# Mutating an antibody Fv against a Paenibacillus DUF3006 protein

The target is a DUF3006 domain-containing protein from Paenibacillus, and the sequence used here may be just one domain of it.

Target sequence: MIRGVIELFECDIATIKVDDHTIEYPKHLLPIDAQVGDIVLIEGNKITLDKEATDAYKREADEAGRTEV

Starting antibody Fv: VH: QVQLVQSGAELKKPGSSVKVSCKASGYTFTDYYMNWVKQAPGQGLEWIGRIRPRYDITHYNQDFKDKATLTVDKSTNTAYMELSSLRSEDTAVYYCARGPGFVFDDWGQGTLVTVSS VL: DIQMTQSPSTLSASVGDRVTITCKASENILILLSWYQQKPGKAPKLLIYGAYILQTGVPSRFSGSGSGTDFTLTISSLQPDDFATYYCGQNYIGAFTFGQGTKVEVK

Co-folded model of the target and the binder:
């Protein structure tokens, strides 16, 4: 199982950040409501959105930005 | 229709350089990576690198970092690959290929570069 | 770098045969594999991406399967137009890499 964050859509390709690198995944295999910034869980050809983890990730990113300023 | 039209065949001497062009039409040039692929005579395919035209961001295969230079001209929707310090093993057909990421959905017709004394 | 190994290197077949070509990755690449067809003197043509997604305009006799490290391209009933060389390629991490190719030729 791989956890990642959607960074970009380009045609039928989603760029997903996984740890310290990115992968390019077919966009139409993502849930139809997937958006840039969403956390996804990838296991083979099964992909799910984690809305609660997405909200938590956004919260942590906001705290990190405030810390660095 | 998407079209990628490459420049014509080149006959070069060892030690010289060559610049191959790939003119794109039928799509928004700045929205897609342009990739370059080498195929030596009787051999398979080898990825050289790619360029994102909107930002001039390049990615090179390590084996080609010191051999190939990728550029674009956004005003003419043309991608370029320059090969330096040509040697006989650089003799190949070179393709440009459009792709979102590494999915190469449209290809140029190929450019034969021959390096001979 | 991720290495892609195709088998067989050459395959002799007749029109109407079911043809199976395999591609093995040295590491888990999920489903991030594409298949290309190339005829002599012509550029490669994308057949399949995402391991099993058929590119627009490609005949339905072509299909792909697999995930992780083991992938298969199948031609359900070989046609005269299908004699060609087939390449797999991975787009998971880093530089794109191709398999060495599988030539499908007349038996």
């Amino acid at each position: 199982m791989i956890r990642g964050v959607i960074e970009l859509f380009e045609c039928d390709i989603a760029t997903i950040k996984v740890d310290d690198h990115t992968i390019e995944y077919p966009k139409h295999l993502l849930p139809i409501d997937a958006q840039v910034g969403d956390i996804v869980l990838i296991e083979g050809n099964k992909i799910t959105l984690d809305k609660e983890a997405t909200d938590a990730y956004k919260r942590e990113a906001d705290e990190a930005g405030r810390t660095e300023v | 229709q998407v079209q990628l039209v490459q420049s014509g065949a080149e006959l070069k001497k060892p030690g010289s350089s060559v610049k191959v062009s790939c003119k794109a039409s039928g799509y928004t040039f700045t929205d897609y990576y342009m990739n370059w692929v080498k195929q030596a005579p009787g051999q398979g395919l080898e990825w050289i690198g790619r360029i994102r035209p909107r930002y001039d961001i390049t990615h090179y295969n390590q084996d080609f970092k010191d051999k190939a230079t990728l550029t674009v001209d956004k005003s003419t929707n043309t991608a370029y690959m320059e090969l330096s310090s040509l040697r006989s093993e650089d003799t190949a057909v070179y393709y440009c290929a459009r792709g979102p990421g590494f999915v190469f959905d449209d290809w140029g017709q190929g450019t034969l570069v021959t390096v001979s004394s | 770098d991720i290495q892609m190994t195709q088998s067989p290197s050459t395959l002799s077949a007749s029109v109407g045969d079911r043809v199976t070509i395999t591609c093995k990755a040295s590491e888990n690449i999920l489903i991030l594999l594409s298949w290309y067809q190339q005829k002599p003197g012509k550029a490669p043509k994308l057949l399949i991406y995402g391991a099993y997604i058929l590119q627009t305009g490609v005949p339905s006799r072509f299909s792909g399967s697999g995930s992780g490290t083991d992938f298969t391209l199948t031609i359900s009933s070989l046609q005269p137009d299908d004699f060609a060389t087939y390449y797999c390629g991975q787009n998971y991490i880093g530089a794109f890499t191709f398999g060495q190719g599988t030539k499908v030729e007349v038996k």

Binder residues carry the prefix H: (heavy chain) or L: (light chain) and are numbered sequentially along each chain. Target residues have no prefix.

The site has an acidic side, where Glu10, Asp12 and Glu24 accompany Cys11 and Ile13. Its more hydrophobic side includes the strand residues Ile2, His21, Ile23, Tyr25 and Pro26, the helical His28 and Leu29, and Asn45 in a loop. At the start, the heavy chain faces the acidic side, with salt bridges from H:Arg50 to Glu24 and H:Arg52 to Glu10, while the light chain covers the hydrophobic side.

All structures and binding changes here come from a predictive model, and none is measured.

## H: glycine 101 to asparagine, L: isoleucine 31 to lysine

This mutant is strongly disfavored by the calculation relative to the starting design. Originally, H:Gly101 in CDR-H3 only grazes Glu24, and L:Ile31 in CDR-L1 rests against Tyr25 and Asn45. The model cannot place the mutant reliably, so there are no new contacts to explain the loss.

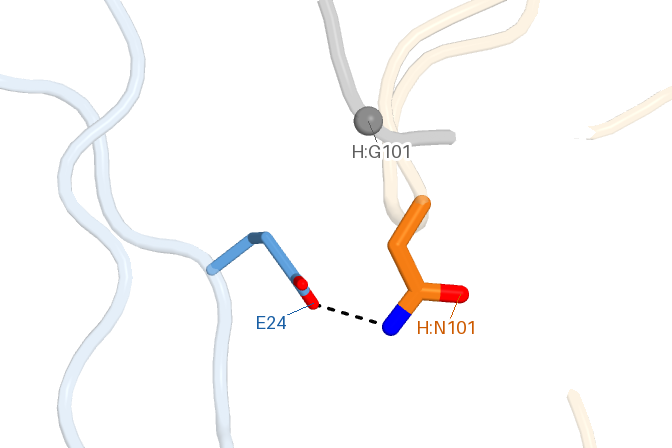
H: glycine 101 to asparagine near Glu24, with the old side chain gray, the new one orange and target residues blue. The close-ups each come from a single predicted structure, whose polar contacts are dashed; the text counts only contacts that most of the models share.

## H: tyrosine 55 to arginine

The mutation is predicted to be neutral, and the starting design stays. Neither side chain makes a lasting target contact from this CDR-H2 position.

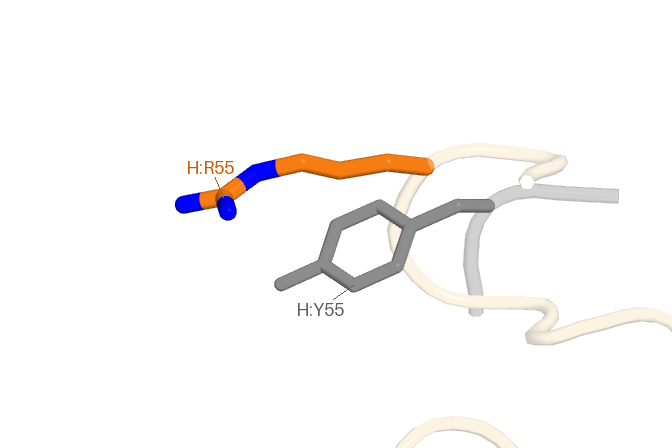
H: tyrosine 55 to arginine, with no target residue near enough to draw.

## H: glycine 101 to alanine, L: isoleucine 31 to tyrosine

This pair is much less likely to bind, by the model, and again yields no trustworthy complex. Even a methyl group may be unwelcome at H:101, or the tyrosine ring may be too bulky beside Tyr25 and Asn45. The two effects cannot be separated.

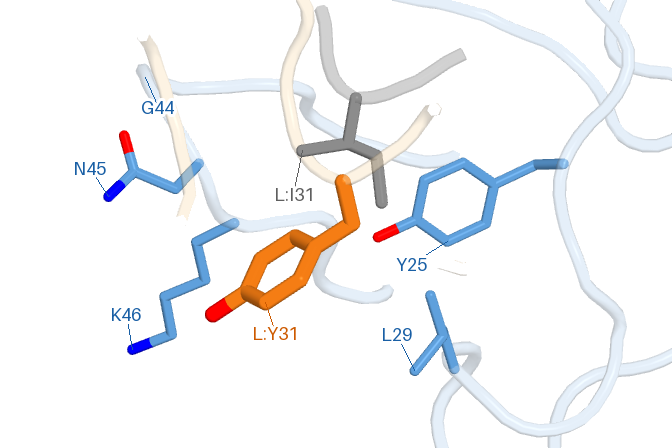
L: isoleucine 31 to tyrosine among Tyr25, Leu29 and Asn45.

## H: phenylalanine 102 to tyrosine, L: glycine 94 to glutamine

The mutant is predicted to bind more tightly and becomes the best design so far. In CDR-H3, H:Phe102 only brushes Glu24, whereas H:Tyr102 hydrogen-bonds to Asp12 and lies against Tyr25 and Pro26. Tyrosine suits this boundary, offering a hydroxyl to the carboxylate and a ring to the nonpolar surface. L:Tyr92 also gains a hydrogen bond to His21.

Neither residue at L:94 in CDR-L3 holds a target contact here. That points toward the tyrosine, although the pair does not isolate it.

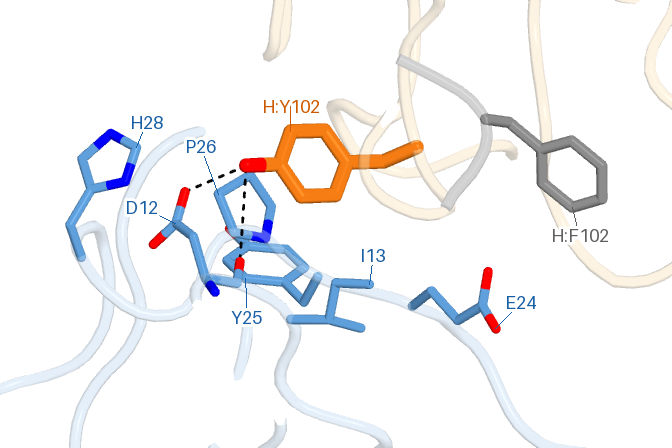
H: phenylalanine 102 to tyrosine near Asp12, Tyr25 and Pro26, with the old binder overlaid on the new pose.

## H: tyrosine 55 to arginine, revisited

On the updated design, this mutation is favored by the calculation and is carried forward. H:Tyr55 skims Glu10, while H:Arg55 has no consistent partner, and elsewhere L:Leu30 picks up Ile42. Added positive charge may complement the acidic side, but the direct contacts do not explain why the result differs from before.

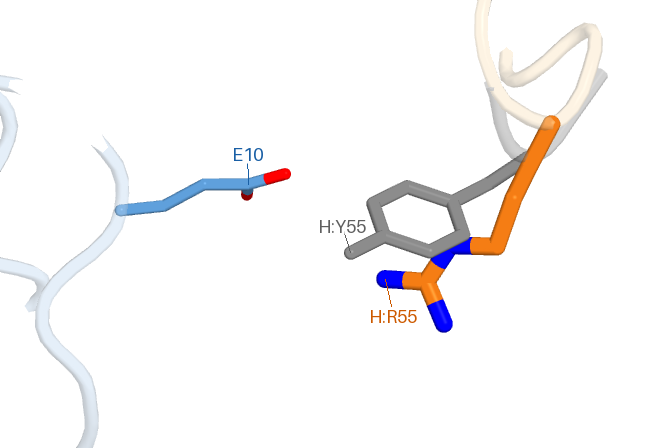
H: tyrosine 55 to arginine near Glu10.

## H: tyrosine 102 to histidine, L: tyrosine 92 to leucine

The double mutant is a much poorer predicted binder than the best design so far. H:His102 keeps Pro26 but loses the hydrogen bond to Asp12, perhaps because it is shorter. In CDR-L3, L:Leu92 keeps Ile23 but gives up the tyrosine's packing and hydrogen bond with His21. The bond from L:Tyr49 to His28 also goes. New hydrogen bonds to Glu24, from the L:Leu92 backbone and from L:Gln94, apparently do not compensate.

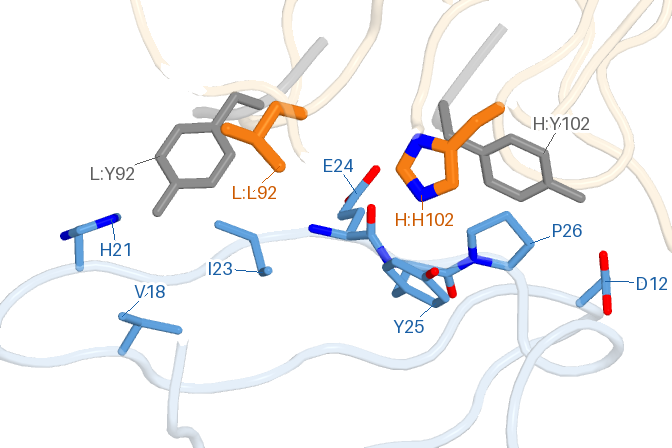
H: tyrosine 102 to histidine and L: tyrosine 92 to leucine, with Asp12, His21, Ile23 and Pro26.

## L: leucine 30 to methionine, L: tyrosine 49 to glutamate

Together these are predicted to be strongly deleterious. In CDR-L1, L:Met30 retains the leucine's contact with Ile2 and trades Ile42 for Ile23 and Tyr25. In the framework, L:Glu49 still touches and hydrogen-bonds to His28, but brings negative charge toward an acidic target. Meanwhile H:Tyr102 loses its bond to Asp12, and L:Ile31 leaves Tyr25. Either repulsion or the altered packing could be responsible.

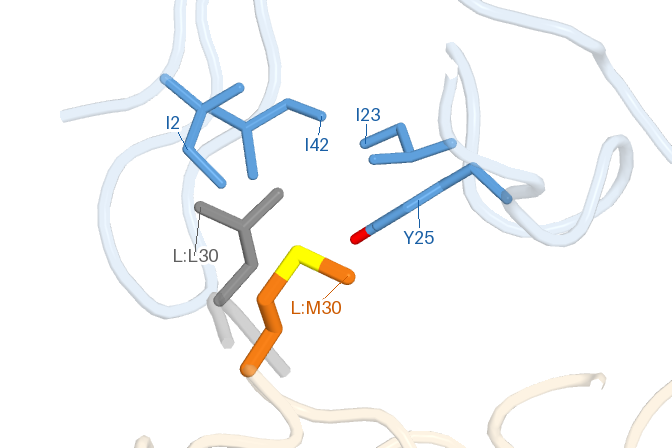
L: leucine 30 to methionine among Ile2, Ile23, Tyr25 and Ile42.

## H: arginine 52 to valine, L: tyrosine 52 to valine

This mutant is predicted to bind more weakly. In CDR-H2, the packing and salt bridge between H:Arg52 and Glu10 dwindle to a glancing touch. In CDR-L2, the contact of L:Tyr52 with Asn45 disappears. Valine seems too short in both places, though either loss could dominate.

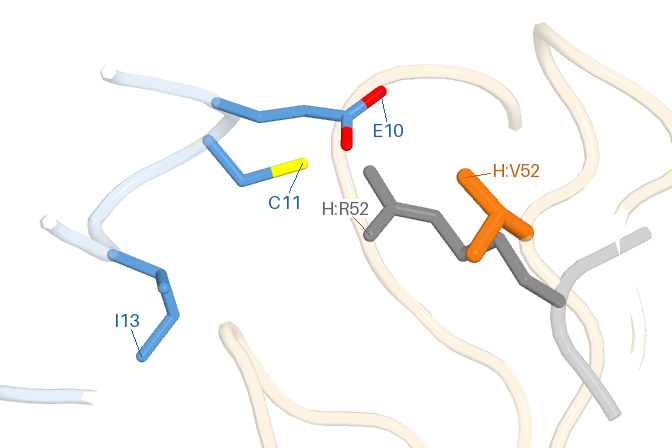
H: arginine 52 to valine beside Glu10, Cys11 and Ile13.

## L: tyrosine 92 to isoleucine

The calculation disfavors this mutation. L:Ile92 still meets Ile23 but lacks the tyrosine's packing and hydrogen bond with His21. Nearby, L:Leu32 loses Ile23 and L:Ile93 loses His21. Hydrophobicity alone appears insufficient here, consistent with the earlier leucine mutant.

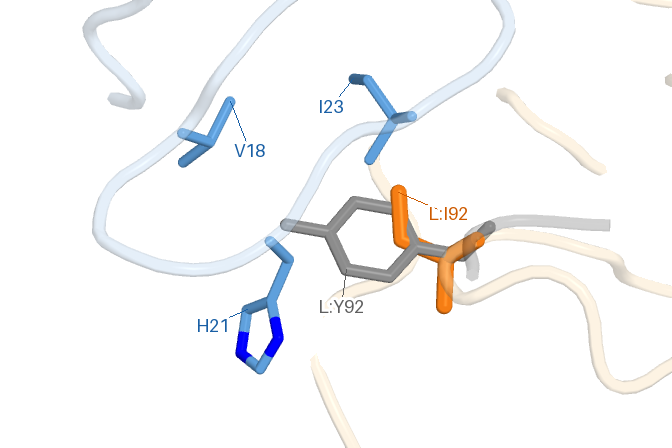
L: tyrosine 92 to isoleucine beside Val18, His21 and Ile23.

## H: glycine 101 to lysine

The mutant is predicted to bind far more weakly. Where glycine only skirts Ile13 and Glu24, H:Lys101 presses against both and forms a salt bridge with Glu24. Yet L:Leu32 loses Ile23 and L:Ile93 loses His21. CDR-H3 may need glycine's small size or backbone freedom for the two chains to sit well, which would outweigh an attractive local charge pair.

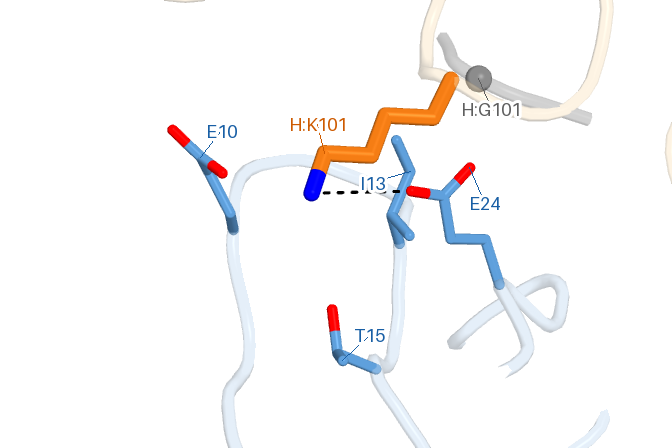
H: glycine 101 to lysine near Glu10, Ile13 and Glu24.

## H: glycine 101 to arginine, L: isoleucine 53 to leucine

This combination is heavily disfavored by the calculation. H:Arg101 forms salt bridges with Glu10 and Glu24 and lies against Ile13, while L:Leu53 in CDR-L2 adds Pro26 to the existing Leu29 contact. However, packing is lost between H:Asp31 and Cys11, H:Arg52 and Glu10, and L:Ile93 and His21. Given the lysine result, replacing glycine is the likelier cause.

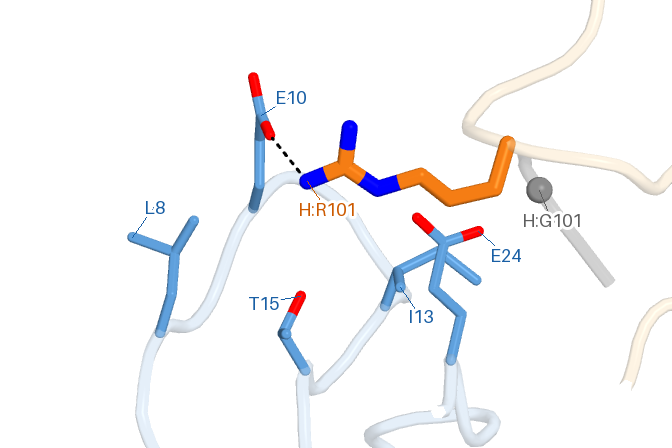
H: glycine 101 to arginine near Glu10, Ile13 and Glu24.

## H: tyrosine 102 to alanine

By the model, this mutant is much less likely to bind. H:Ala102 reaches neither Asp12 nor Pro26, and the hydrogen bonds from L:Tyr49 to His28 and L:Tyr92 to His21 vanish too. As a single mutation, it suggests that H:Tyr102 helps to steady the wider interface.

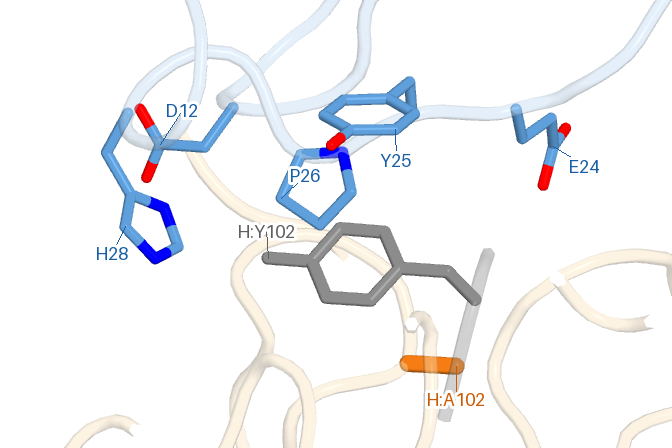
H: tyrosine 102 to alanine near Asp12, Tyr25 and Pro26.

## H: glycine 101 to methionine, L: tyrosine 52 to glycine

The result is a far poorer predicted binder. H:Met101 makes fuller contact with Ile13 and Glu24 than glycine does, while L:Gly52 abandons Asn45. An uncharged replacement faring badly fits a size or backbone constraint at H:101, but the missing light-chain ring may also contribute.

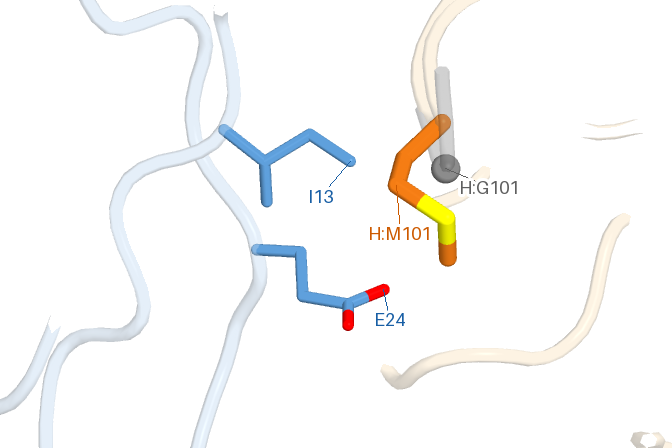
H: glycine 101 to methionine beside Ile13 and Glu24.

## H: arginine 52 to phenylalanine, L: alanine 95 to threonine

These mutations are predicted to be neutral together and are not kept. H:Phe52 preserves packing against Glu10 without the salt bridge, and neither residue at L:95 in CDR-L3 engages the target. Covering Glu10 may matter more at H:52 than pairing with its charge.

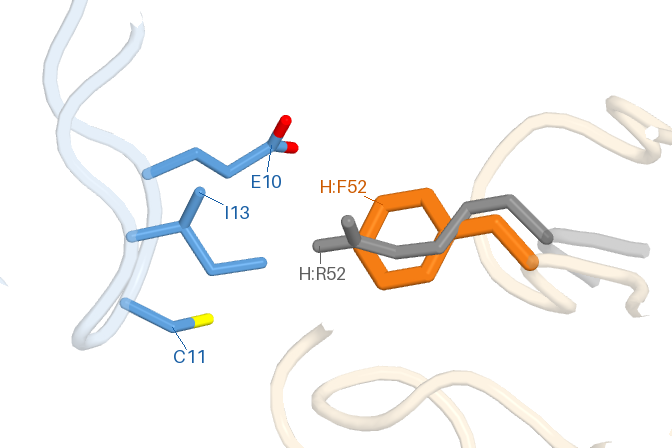
H: arginine 52 to phenylalanine beside Glu10, Cys11 and Ile13.

## H: arginine 52 to tyrosine, H: valine 103 to serine

These mutations are predicted to be beneficial together, and both join the best design so far. H:Tyr52 also rests against Glu10 without a salt bridge, and H:Tyr33 in CDR-H1 gains contact with Glu24. Neither valine nor serine at H:103 holds on to the target, so any effect there is probably indirect, perhaps through the shape of CDR-H3. The gain cannot be assigned to either mutation alone.

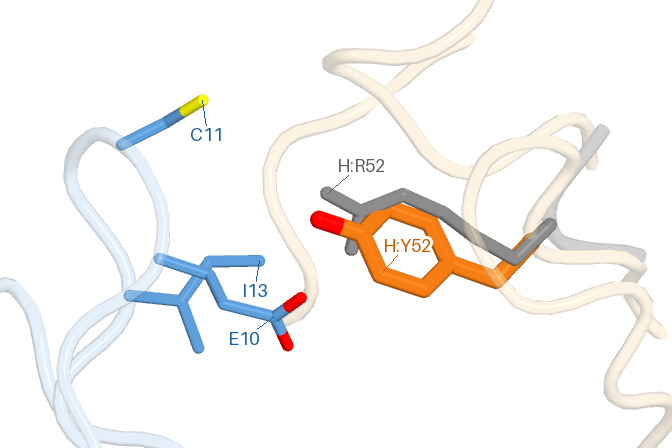
H: arginine 52 to tyrosine beside Glu10, Cys11 and Ile13.

## H: tyrosine 52 to isoleucine, L: isoleucine 31 to arginine

This mutant is predicted to bind much more weakly. H:Ile52 loses Glu10, echoing the short, branched valine. L:Arg31 keeps Asn45 but leaves Tyr25, whose ring plausibly suits a compact nonpolar partner better. L:Tyr92 also loses its packing against His21.

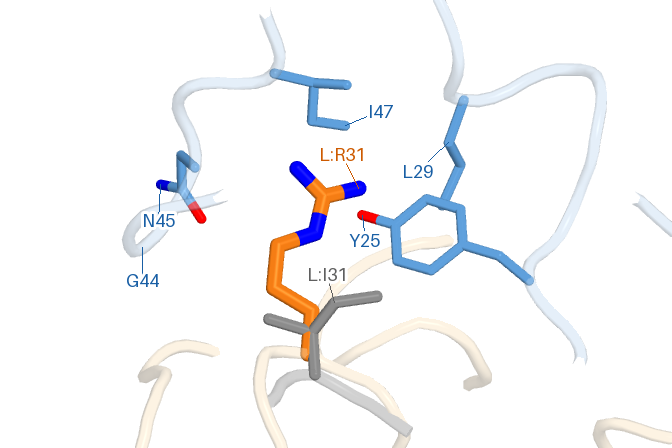
L: isoleucine 31 to arginine among Tyr25, Leu29 and Asn45.

## The final design

The best design overall carries H: arginine 52 to tyrosine, H: tyrosine 55 to arginine, H: phenylalanine 102 to tyrosine, H: valine 103 to serine and L: glycine 94 to glutamine.

Final sequence: VH: QVQLVQSGAELKKPGSSVKVSCKASGYTFTDYYMNWVKQAPGQGLEWIGRIYPRRDITHYNQDFKDKATLTVDKSTNTAYMELSSLRSEDTAVYYCARGPGYSFDDWGQGTLVTVSS VL: DIQMTQSPSTLSASVGDRVTITCKASENILILLSWYQQKPGKAPKLLIYGAYILQTGVPSRFSGSGSGTDFTLTISSLQPDDFATYYCGQNYIQAFTFGQGTKVEVK

It is a far better predicted binder than the start, though the model is only moderately confident of its interface. In this complex, H:Arg55 forms a salt bridge with Glu10, and L:Gln94 hydrogen-bonds to Thr22 and touches Glu24. Neither residue shows these contacts steadily when first introduced.

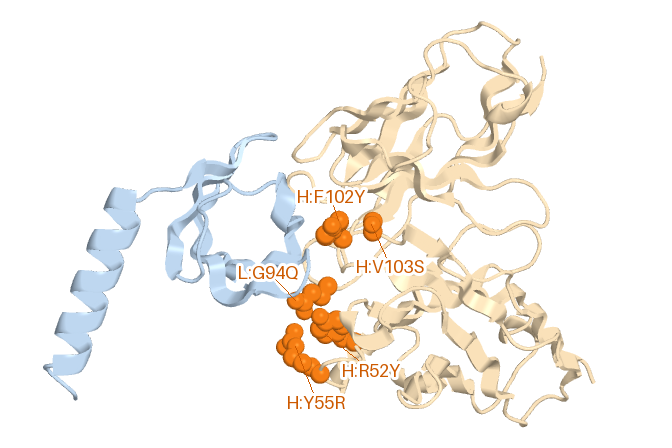
The final complex, with the target pale blue, the binder pale orange and the side chains that differ from the start as orange spheres.

## What this target wants from a binder

The predictions most clearly favor three residues, each tested by a single mutation. H:Tyr102 joins a hydrogen bond to Asp12 with ring packing against Pro26. L:Tyr92 similarly bonds to His21 while covering Ile23. H:Gly101 appears to need no side chain at all, since every mutant replacing it is strongly disfavored, even those gaining salt bridges.

On the acidic side, the favored design places H:Arg50 by Glu24, H:Arg55 by Glu10 and an aromatic ring at H:52, where arginine also serves. On the hydrophobic side, it keeps aliphatic residues at L:30, L:31 and L:53 and tyrosines at L:49 and L:52, although the evidence for these comes from paired mutations.

The predictions argue against replacing H:Gly101 or removing the phenol ring at H:102 or L:92. More tentatively, they disfavor short, branched residues at H:52, charged or bulky ones at L:31, small ones at L:52 and added negative charge at L:49.